# Nanobody side-chain swaps against a phage integrase SAM-like domain

The target is a phage integrase SAM-like domain-containing protein from an unclassified Flavonifractor.

Target sequence: MTLKEYIVYWQEVYDKKQSRPTTYAAHGYLFKNHILPRLGEVLLEELTAEQVGDFLEERKHFGGHRPESPEYPGLGEHTMRHIHRLLQQCLDQAIRDGLIAENPARVFHYHR

Starting nanobody, numbered sequentially like the target: EVQLVESGGGLVQAGGSLRLSCVASGINISGKNFAWYRQPPGNERDWVATIFPRQINYADSVKGRFTVSRDNAKNTLYLQMNSLEPEDTATYYCWDIGNNIWGQGTLVTVSS

Co-folded model of the target and the binder:
Amino acid sequence: MTLKEYIVYWQEVYDKKQSRPTTYAAHGYLFKNHILPRLGEVLLEELTAEQVGDFLEERKHFGGHRPESPEYPGLGEHTMRHIHRLLQQCLDQAIRDGLIAENPARVFHYHR
Amino acid sequence: EVQLVESGGGLVQAGGSLRLSCVASGINISGKNFAWYRQPPGNERDWVATIFPRQINYADSVKGRFTVSRDNAKNTLYLQMNSLEPEDTATYYCWDIGNNIWGQGTLVTVSS
């Protein structure tokens, strides 16, 4: 089961009922535009803390969607925090669903 | 083309039992992830149960009454429904999570 397949399941079974409609829509945007293009094809059981850390660093430095403004290539702190917490929340449920033993998005990464 | 066809719905008295079938074509169900949903008349679809390779999860409202299983030789998923209540009245759907494909549904009516 890929991360993409699990995210579709998680949004349908849990997120849709637990979140207000605007929050659910915001989660869909973050998955579609940031998480899925980078991590979506990774097998859920093979996703590592290193891969999550590398993904977050890439989005922080190169994640901007400003083609007319090349001097602004990264995502802001608020968006980065929201992406990280969303991924943590989704993967916590994957533990409860018995699909993974630990949450690779909750391992503390300090990158210098 | 992946298709899912549910069957086995009908009219049953409260306290009765019914077994639904979901026949898959275009895929092998072995080792794949599937869910059962239901849509009560005039309401949104509700999650019923999910079958993962090593775990089956049930909604609280059906735990102890409903059982999901698979028969790989017949390429078929089952939902055994016991101790049926009028609140179980709905159209029941099977969902291929990996391909994000839904069946057409089968109607279950539980009379008091």

All structures and binding outcomes described here come from computation rather than measurement.

## The binder's CDR3 edge and CDR2 face

The first candidate, G98L in CDR3, is predicted to weaken binding severely. The binder's Gly98 only grazes the target's helical Glu5, and with leucine there the complex cannot be modelled reliably. The contacts do not reveal why. The starting design remains the parent sequence until a candidate improves on it.

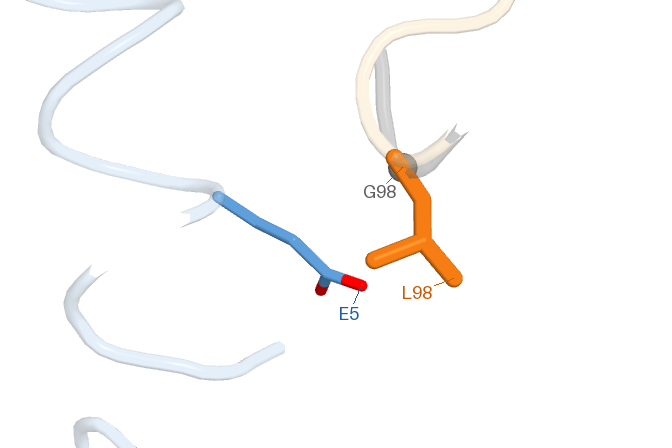
G98L near target Glu5, overlaid on the parent pose, with the old side chain gray, the new one orange and target residues blue. Only one of the repeated predictions is pictured each time, with dashes for its possible hydrogen bonds; only those that persist from model to model count as bonds in the text.

Combining T50D and R54G in CDR2 is predicted to be highly damaging. In the parent sequence, Thr50 rests against the target's Tyr9 and hydrogen-bonds to it, while Arg54 forms a salt bridge with the target's Glu45. The candidate has no dependable binding mode. A poorly solvated carboxylate beside the aromatic ring or the lost charge pair could be responsible.

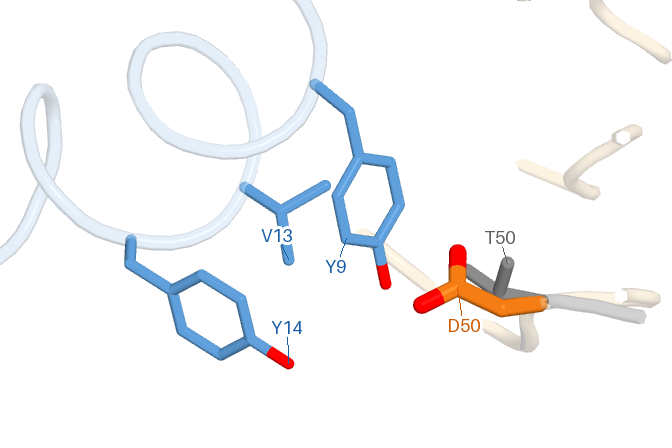
T50D overlaid on the parent pose, with target Tyr9, Val13 and Tyr14.

With F52N and R54Y, predicted binding is greatly reduced. The binder's Phe52 lies against the target's Tyr9, Asp97 and Leu99, a partly nonpolar surface that a small amide would probably cover poorly. Tyrosine also cannot reproduce the Arg54 salt bridge. No reliable complex emerges, and the two effects cannot be separated.

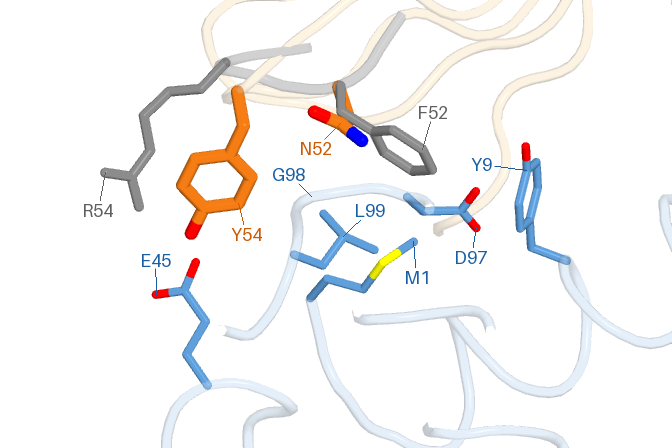
F52N and R54Y overlaid on the parent pose, with target residues including Tyr9, Glu45, Asp97 and Leu99.

The CDR3 swap N100M is predicted to diminish binding. The binder's Asn100 makes only glancing contact with the target's Val8, whereas methionine settles against it. That nonpolar pairing looks chemically reasonable, so the new contact does not explain the decline.

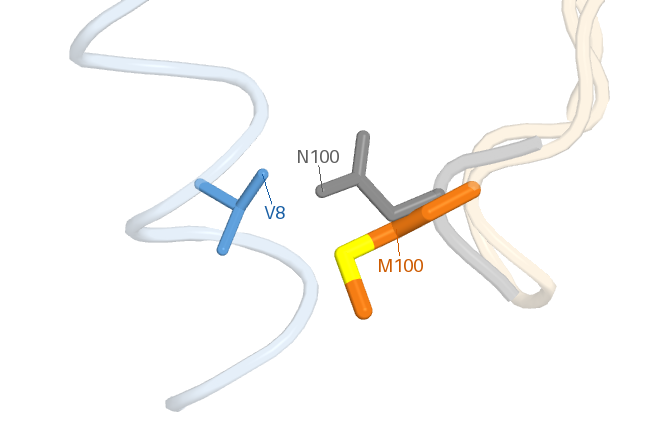
N100M beside target Val8.

When F52P accompanies G98E, the modelled interface deteriorates sharply. Proline removes the aromatic ring that meets the target's Tyr9 and Leu99 and restricts the CDR2 backbone, while glutamate brings a negative charge near the target's Glu5. Either might account for the failure to reach a credible docked structure.

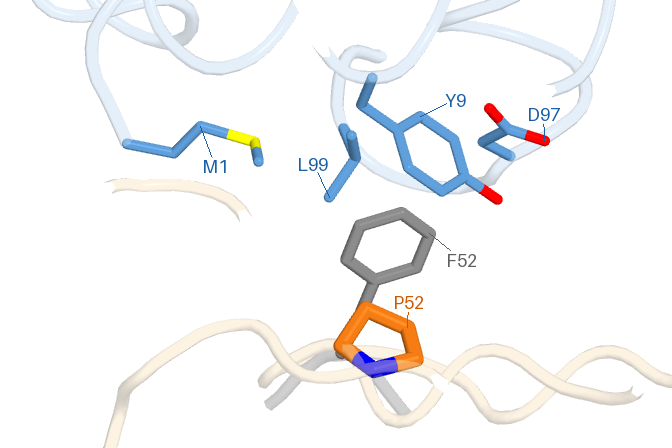
F52P overlaid on the parent pose, with target Met1, Tyr9, Asp97 and Leu99.

G98S is predicted to be tolerated, with essentially no change in binding. Like glycine, serine just brushes the target's Glu5. Elsewhere, the target's Asp97 loses its contact with the binder's Phe52 and its hydrogen bond with Asn57, at no evident net cost. The swap offers no gain and is not carried forward.

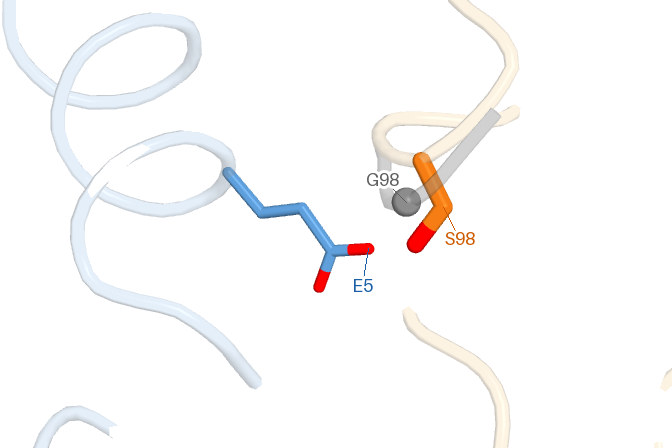
G98S beside target Glu5.

## The binder's CDR2 loop and its partners in CDR3

Together, F52H and Q55K are predicted to weaken binding drastically. The binder's Phe52 and Gln55 both lean on the target's Asp97 in the parent sequence. Lysine might seem a good match for that acid, but histidine offers a smaller, more polar ring to the target's Tyr9 and Leu99. The candidate's placement is uncertain, and neither swap can be blamed alone.

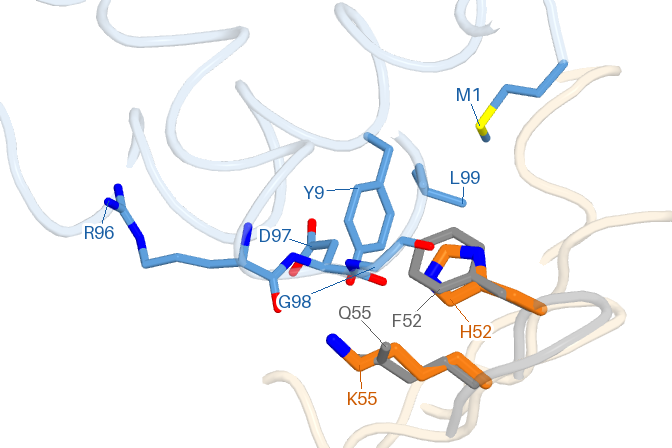
F52H and Q55K overlaid on the parent pose, with target residues including Tyr9, Asp97 and Leu99.

Predicted binding is also much reduced by F52W with Q55E, and no trustworthy arrangement is found. Tryptophan keeps an aromatic surface but may be too large for the space the binder's Phe52 occupies. Glutamate, meanwhile, replaces a neutral amide next to the target's Asp97 with a charge that could repel it.

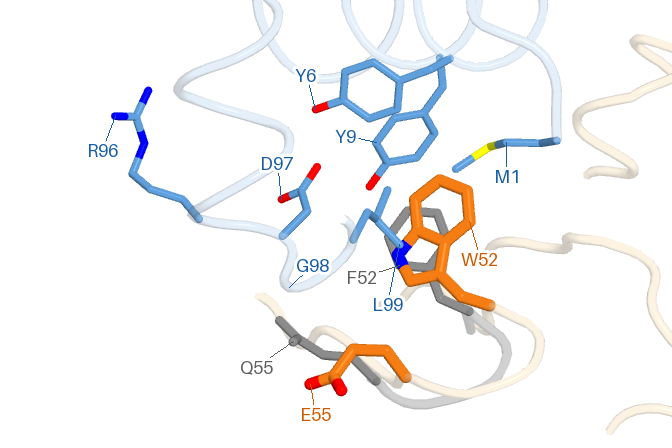
F52W and Q55E, with target residues including Tyr9, Arg96, Asp97 and Leu99.

Pairing R54S with G98L is predicted to be severely damaging. Serine cannot maintain the binder's salt bridge to the target's Glu45, and leucine again replaces the glycine near the target's Glu5. The complex remains unresolved, as it is with G98L alone, so this candidate says little about position 54.

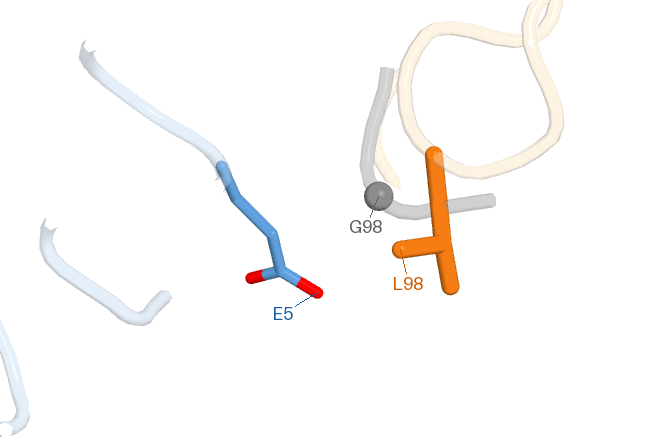
G98L near target Glu5.

The modelled interface deteriorates markedly with F52Y and I97V. The binder's Phe52 and Ile97 both contact the target's Tyr9, and the swaps add a hydroxyl to one and trim a carbon from the other. That such conservative changes leave no convincing complex suggests a close fit around this tyrosine, although their separate costs are unknown.

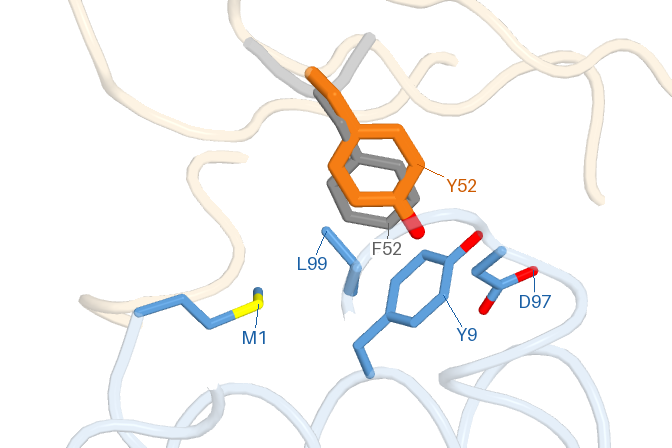
F52Y overlaid on the parent pose, with target Met1, Tyr9, Asp97 and Leu99.

G98K alone is predicted to diminish binding greatly. Lysine could in principle pair with the target's Glu5, which the binder's glycine scarcely reaches, but no reliable binding mode results. Since leucine fares similarly and serine is tolerated, a large side chain here may be hard to accommodate in this parent sequence.

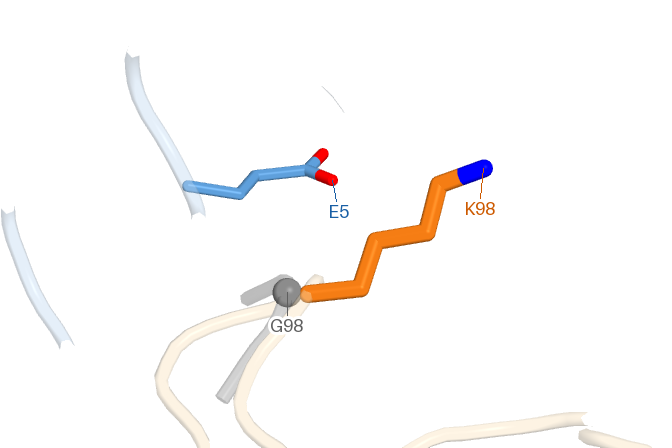
G98K near target Glu5.

The combination of Q55R and G98L is predicted to strengthen binding, and it becomes the parent sequence. Where Gln55 lay against the target's Asp97, Arg55 meets the target's loop residue Gly98. The binder's Leu98 now rests on the target's Glu5 and forms a backbone hydrogen bond with it. Glu5 also gains a hydrogen bond from the binder's Asn33 and contact with Ile97. The binder's Asn57 shifts its hydrogen bond to the backbone of the target's Asp97, and Phe52 loses touch with that residue.

Because G98L alone is predicted to be damaging, its effect evidently depends on the residue at position 55. Arginine may let the nanobody sit slightly differently, making room for leucine, but Q55R is not tested by itself.

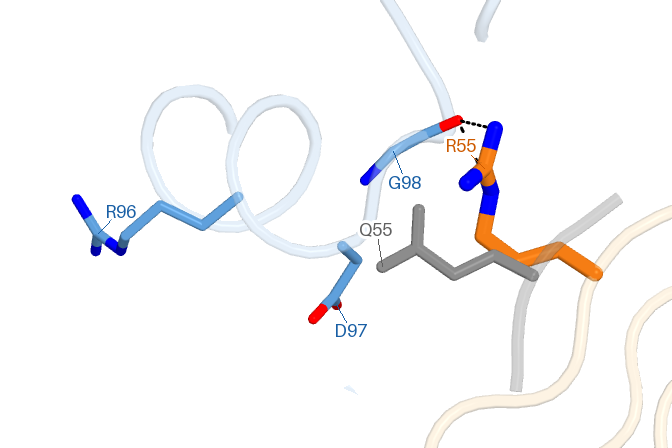
Q55R beside target Arg96, Asp97 and Gly98.

P53S is predicted to be advantageous and joins the parent sequence. Neither proline nor serine makes a persistent contact with the target from this CDR2 position, so contacts do not explain the gain. Releasing proline's backbone constraint may help the loop position the binder's neighbouring Phe52 and Arg55.

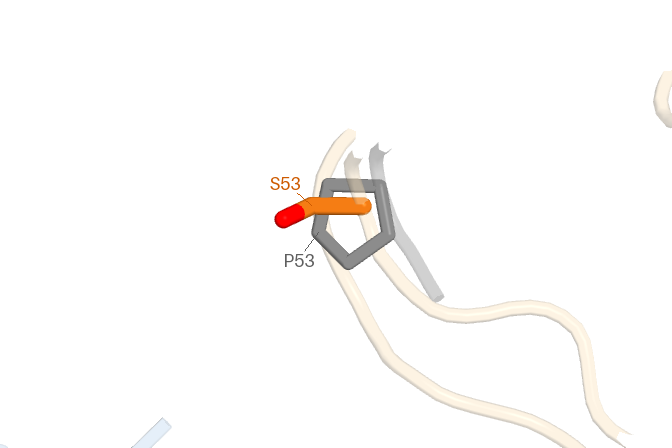
P53S, with no target residue close enough to be drawn.

## Binder side chains around the target's Glu5, Tyr9 and Asp97

With the CDR1 swap N33M, predicted binding is sharply reduced. The binder's Asn33 touches the target's Met1 and Glu5 and hydrogen-bonds to the latter. Methionine is longer and cannot donate a side-chain hydrogen bond, and the candidate has no well-defined docked position. A compact polar residue appears better suited here.

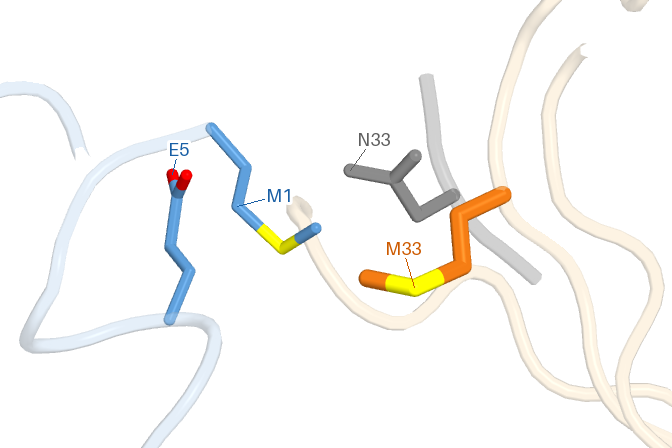
N33M near target Met1 and Glu5.

F52A is predicted to weaken binding profoundly. In the current parent sequence, the binder's Phe52 spans the target's Met1, Tyr9 and Leu99. Alanine's methyl group cannot cover this hydrophobic patch, and no dependable complex is obtained. As a lone swap, it shows the importance of the phenylalanine more directly than the earlier pairs do.

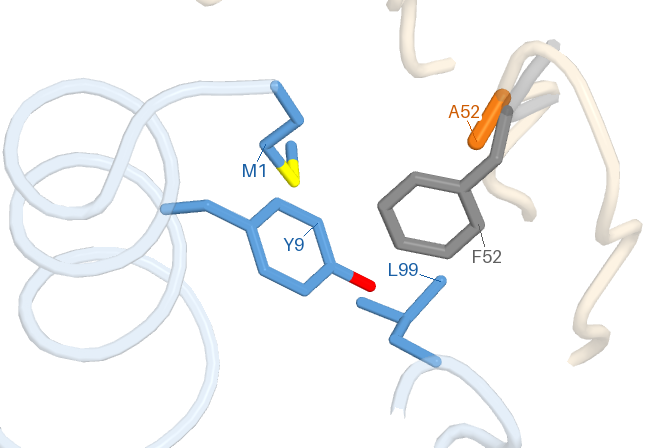
F52A overlaid on the parent pose, with target Met1, Tyr9 and Leu99.

R54K together with N57L is predicted to boost binding, and both swaps are carried forward. The binder's Arg54 no longer has a steady target partner in the parent sequence, and lysine acquires none. At position 57, asparagine's hydrogen bond to the backbone of the target's Asp97 gives way to close contact between leucine and that residue. The binder's Asn33 loses contact with the target's Met1, and Arg55 no longer nestles against Asp97. Leucine may fit this edge better, but the gain belongs to the pair.

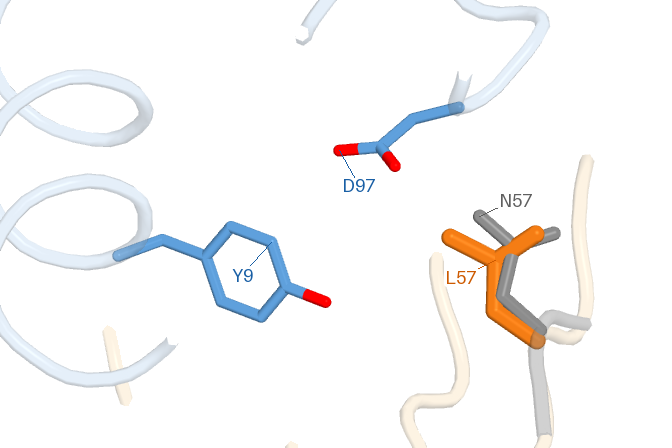
N57L beside target Tyr9 and Asp97.

The double reversion L57N and L98G is predicted to be very damaging. The binder's Asn57 regains its hydrogen bond to the backbone of the target's Asp97, but glycine retains only a trace of leucine's contact with the target's Glu5. The hydrogen bond from the binder's Asn33 to Glu5 also disappears. Loosening both sites at once may outweigh the restored bond.

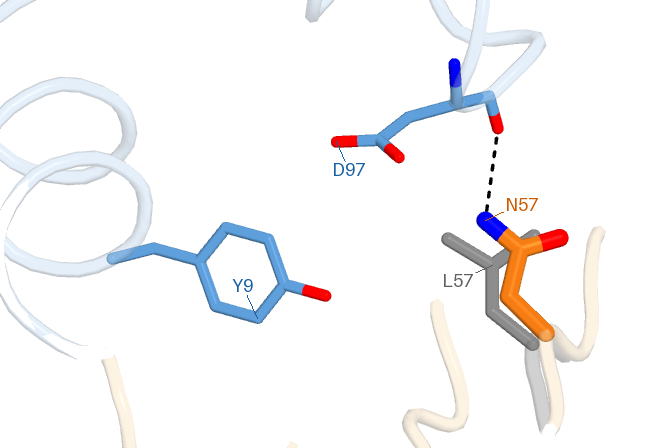
L57N beside target Tyr9 and Asp97.

With T50Y and K54Y, the modelled interface deteriorates severely and the nanobody cannot be placed with any certainty. The binder's Thr50 fits against the target's Tyr9 and hydrogen-bonds to it, so a bulky ring there could crowd the helix. Lys54 has no lasting target contact to lose, which makes position 50 the likelier cause, though it is not isolated.

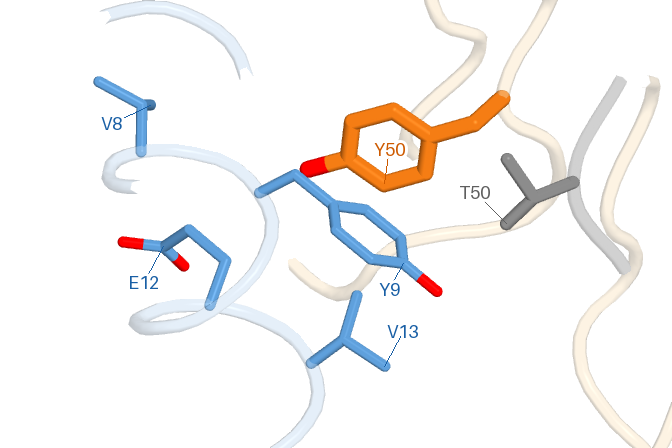
T50Y near target Val8, Tyr9, Glu12 and Val13.

Predicted binding is roughly unchanged by L98G with N100D, and the parent sequence is kept. Glycine again gives up most of the contact with the target's Glu5, while the binder's Asp100 grazes the target's Val8, which Asn100 does not steadily reach. Leu98 is therefore dispensable in this setting. Either aspartate compensates, or the earlier double reversion owes much of its cost to L57N.

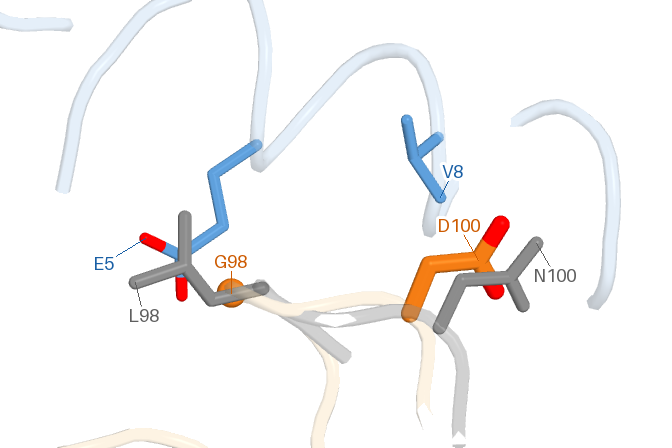
L98G and N100D, with target Glu5 and Val8.

## The complete interface

The best design is the candidate that introduces R54K and N57L, and it also carries Q55R, G98L and P53S. Its predicted binding is greatly improved over the starting design, and its interface is modelled with confidence.

Final nanobody: EVQLVESGGGLVQAGGSLRLSCVASGINISGKNFAWYRQPPGNERDWVATIFSKRILYADSVKGRFTVSRDNAKNTLYLQMNSLEPEDTATYYCWDILNNIWGQGTLVTVSS

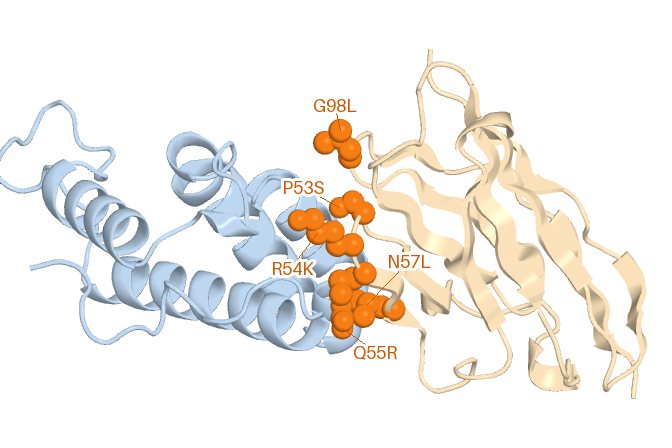
The whole final complex, with the target pale blue, the binder pale orange and side chains that differ from the start shown as orange spheres.

The predictions favor a close fit around the target's Tyr9, supplied by the binder's Thr50, Phe52, Trp95 and Ile97. Position 50 appears to suit a small hydrogen-bonding side chain, and position 52 a phenylalanine that also covers the target's Met1 and Leu99. Every candidate altering either position is predicted to fare much worse, although only F52A does so as a single swap.

At the target's Glu5, the predictions favor a compact hydrogen-bond donor at binder position 33, flanked by nonpolar Ile97 and Leu98. That leucine is favored only with Arg55 present, and glycine with Asp100 does about as well. At the target's Asp97, the preferred arrangement has Arg55 hydrogen-bonding to the backbone and Leu57 lying alongside, with serine rather than proline at position 53.

The binder's framework completes the modelled interface, though no swap tests it. Tyr37, Trp47 and Trp102 cover the target's Glu12 and Val13, and Asp46 forms a salt bridge with the target's Lys17.

The predictions argue against methionine at binder positions 33 or 100, against disturbing the side chains around the target's Tyr9, and against enlarging position 98 to leucine or lysine while position 55 remains glutamine.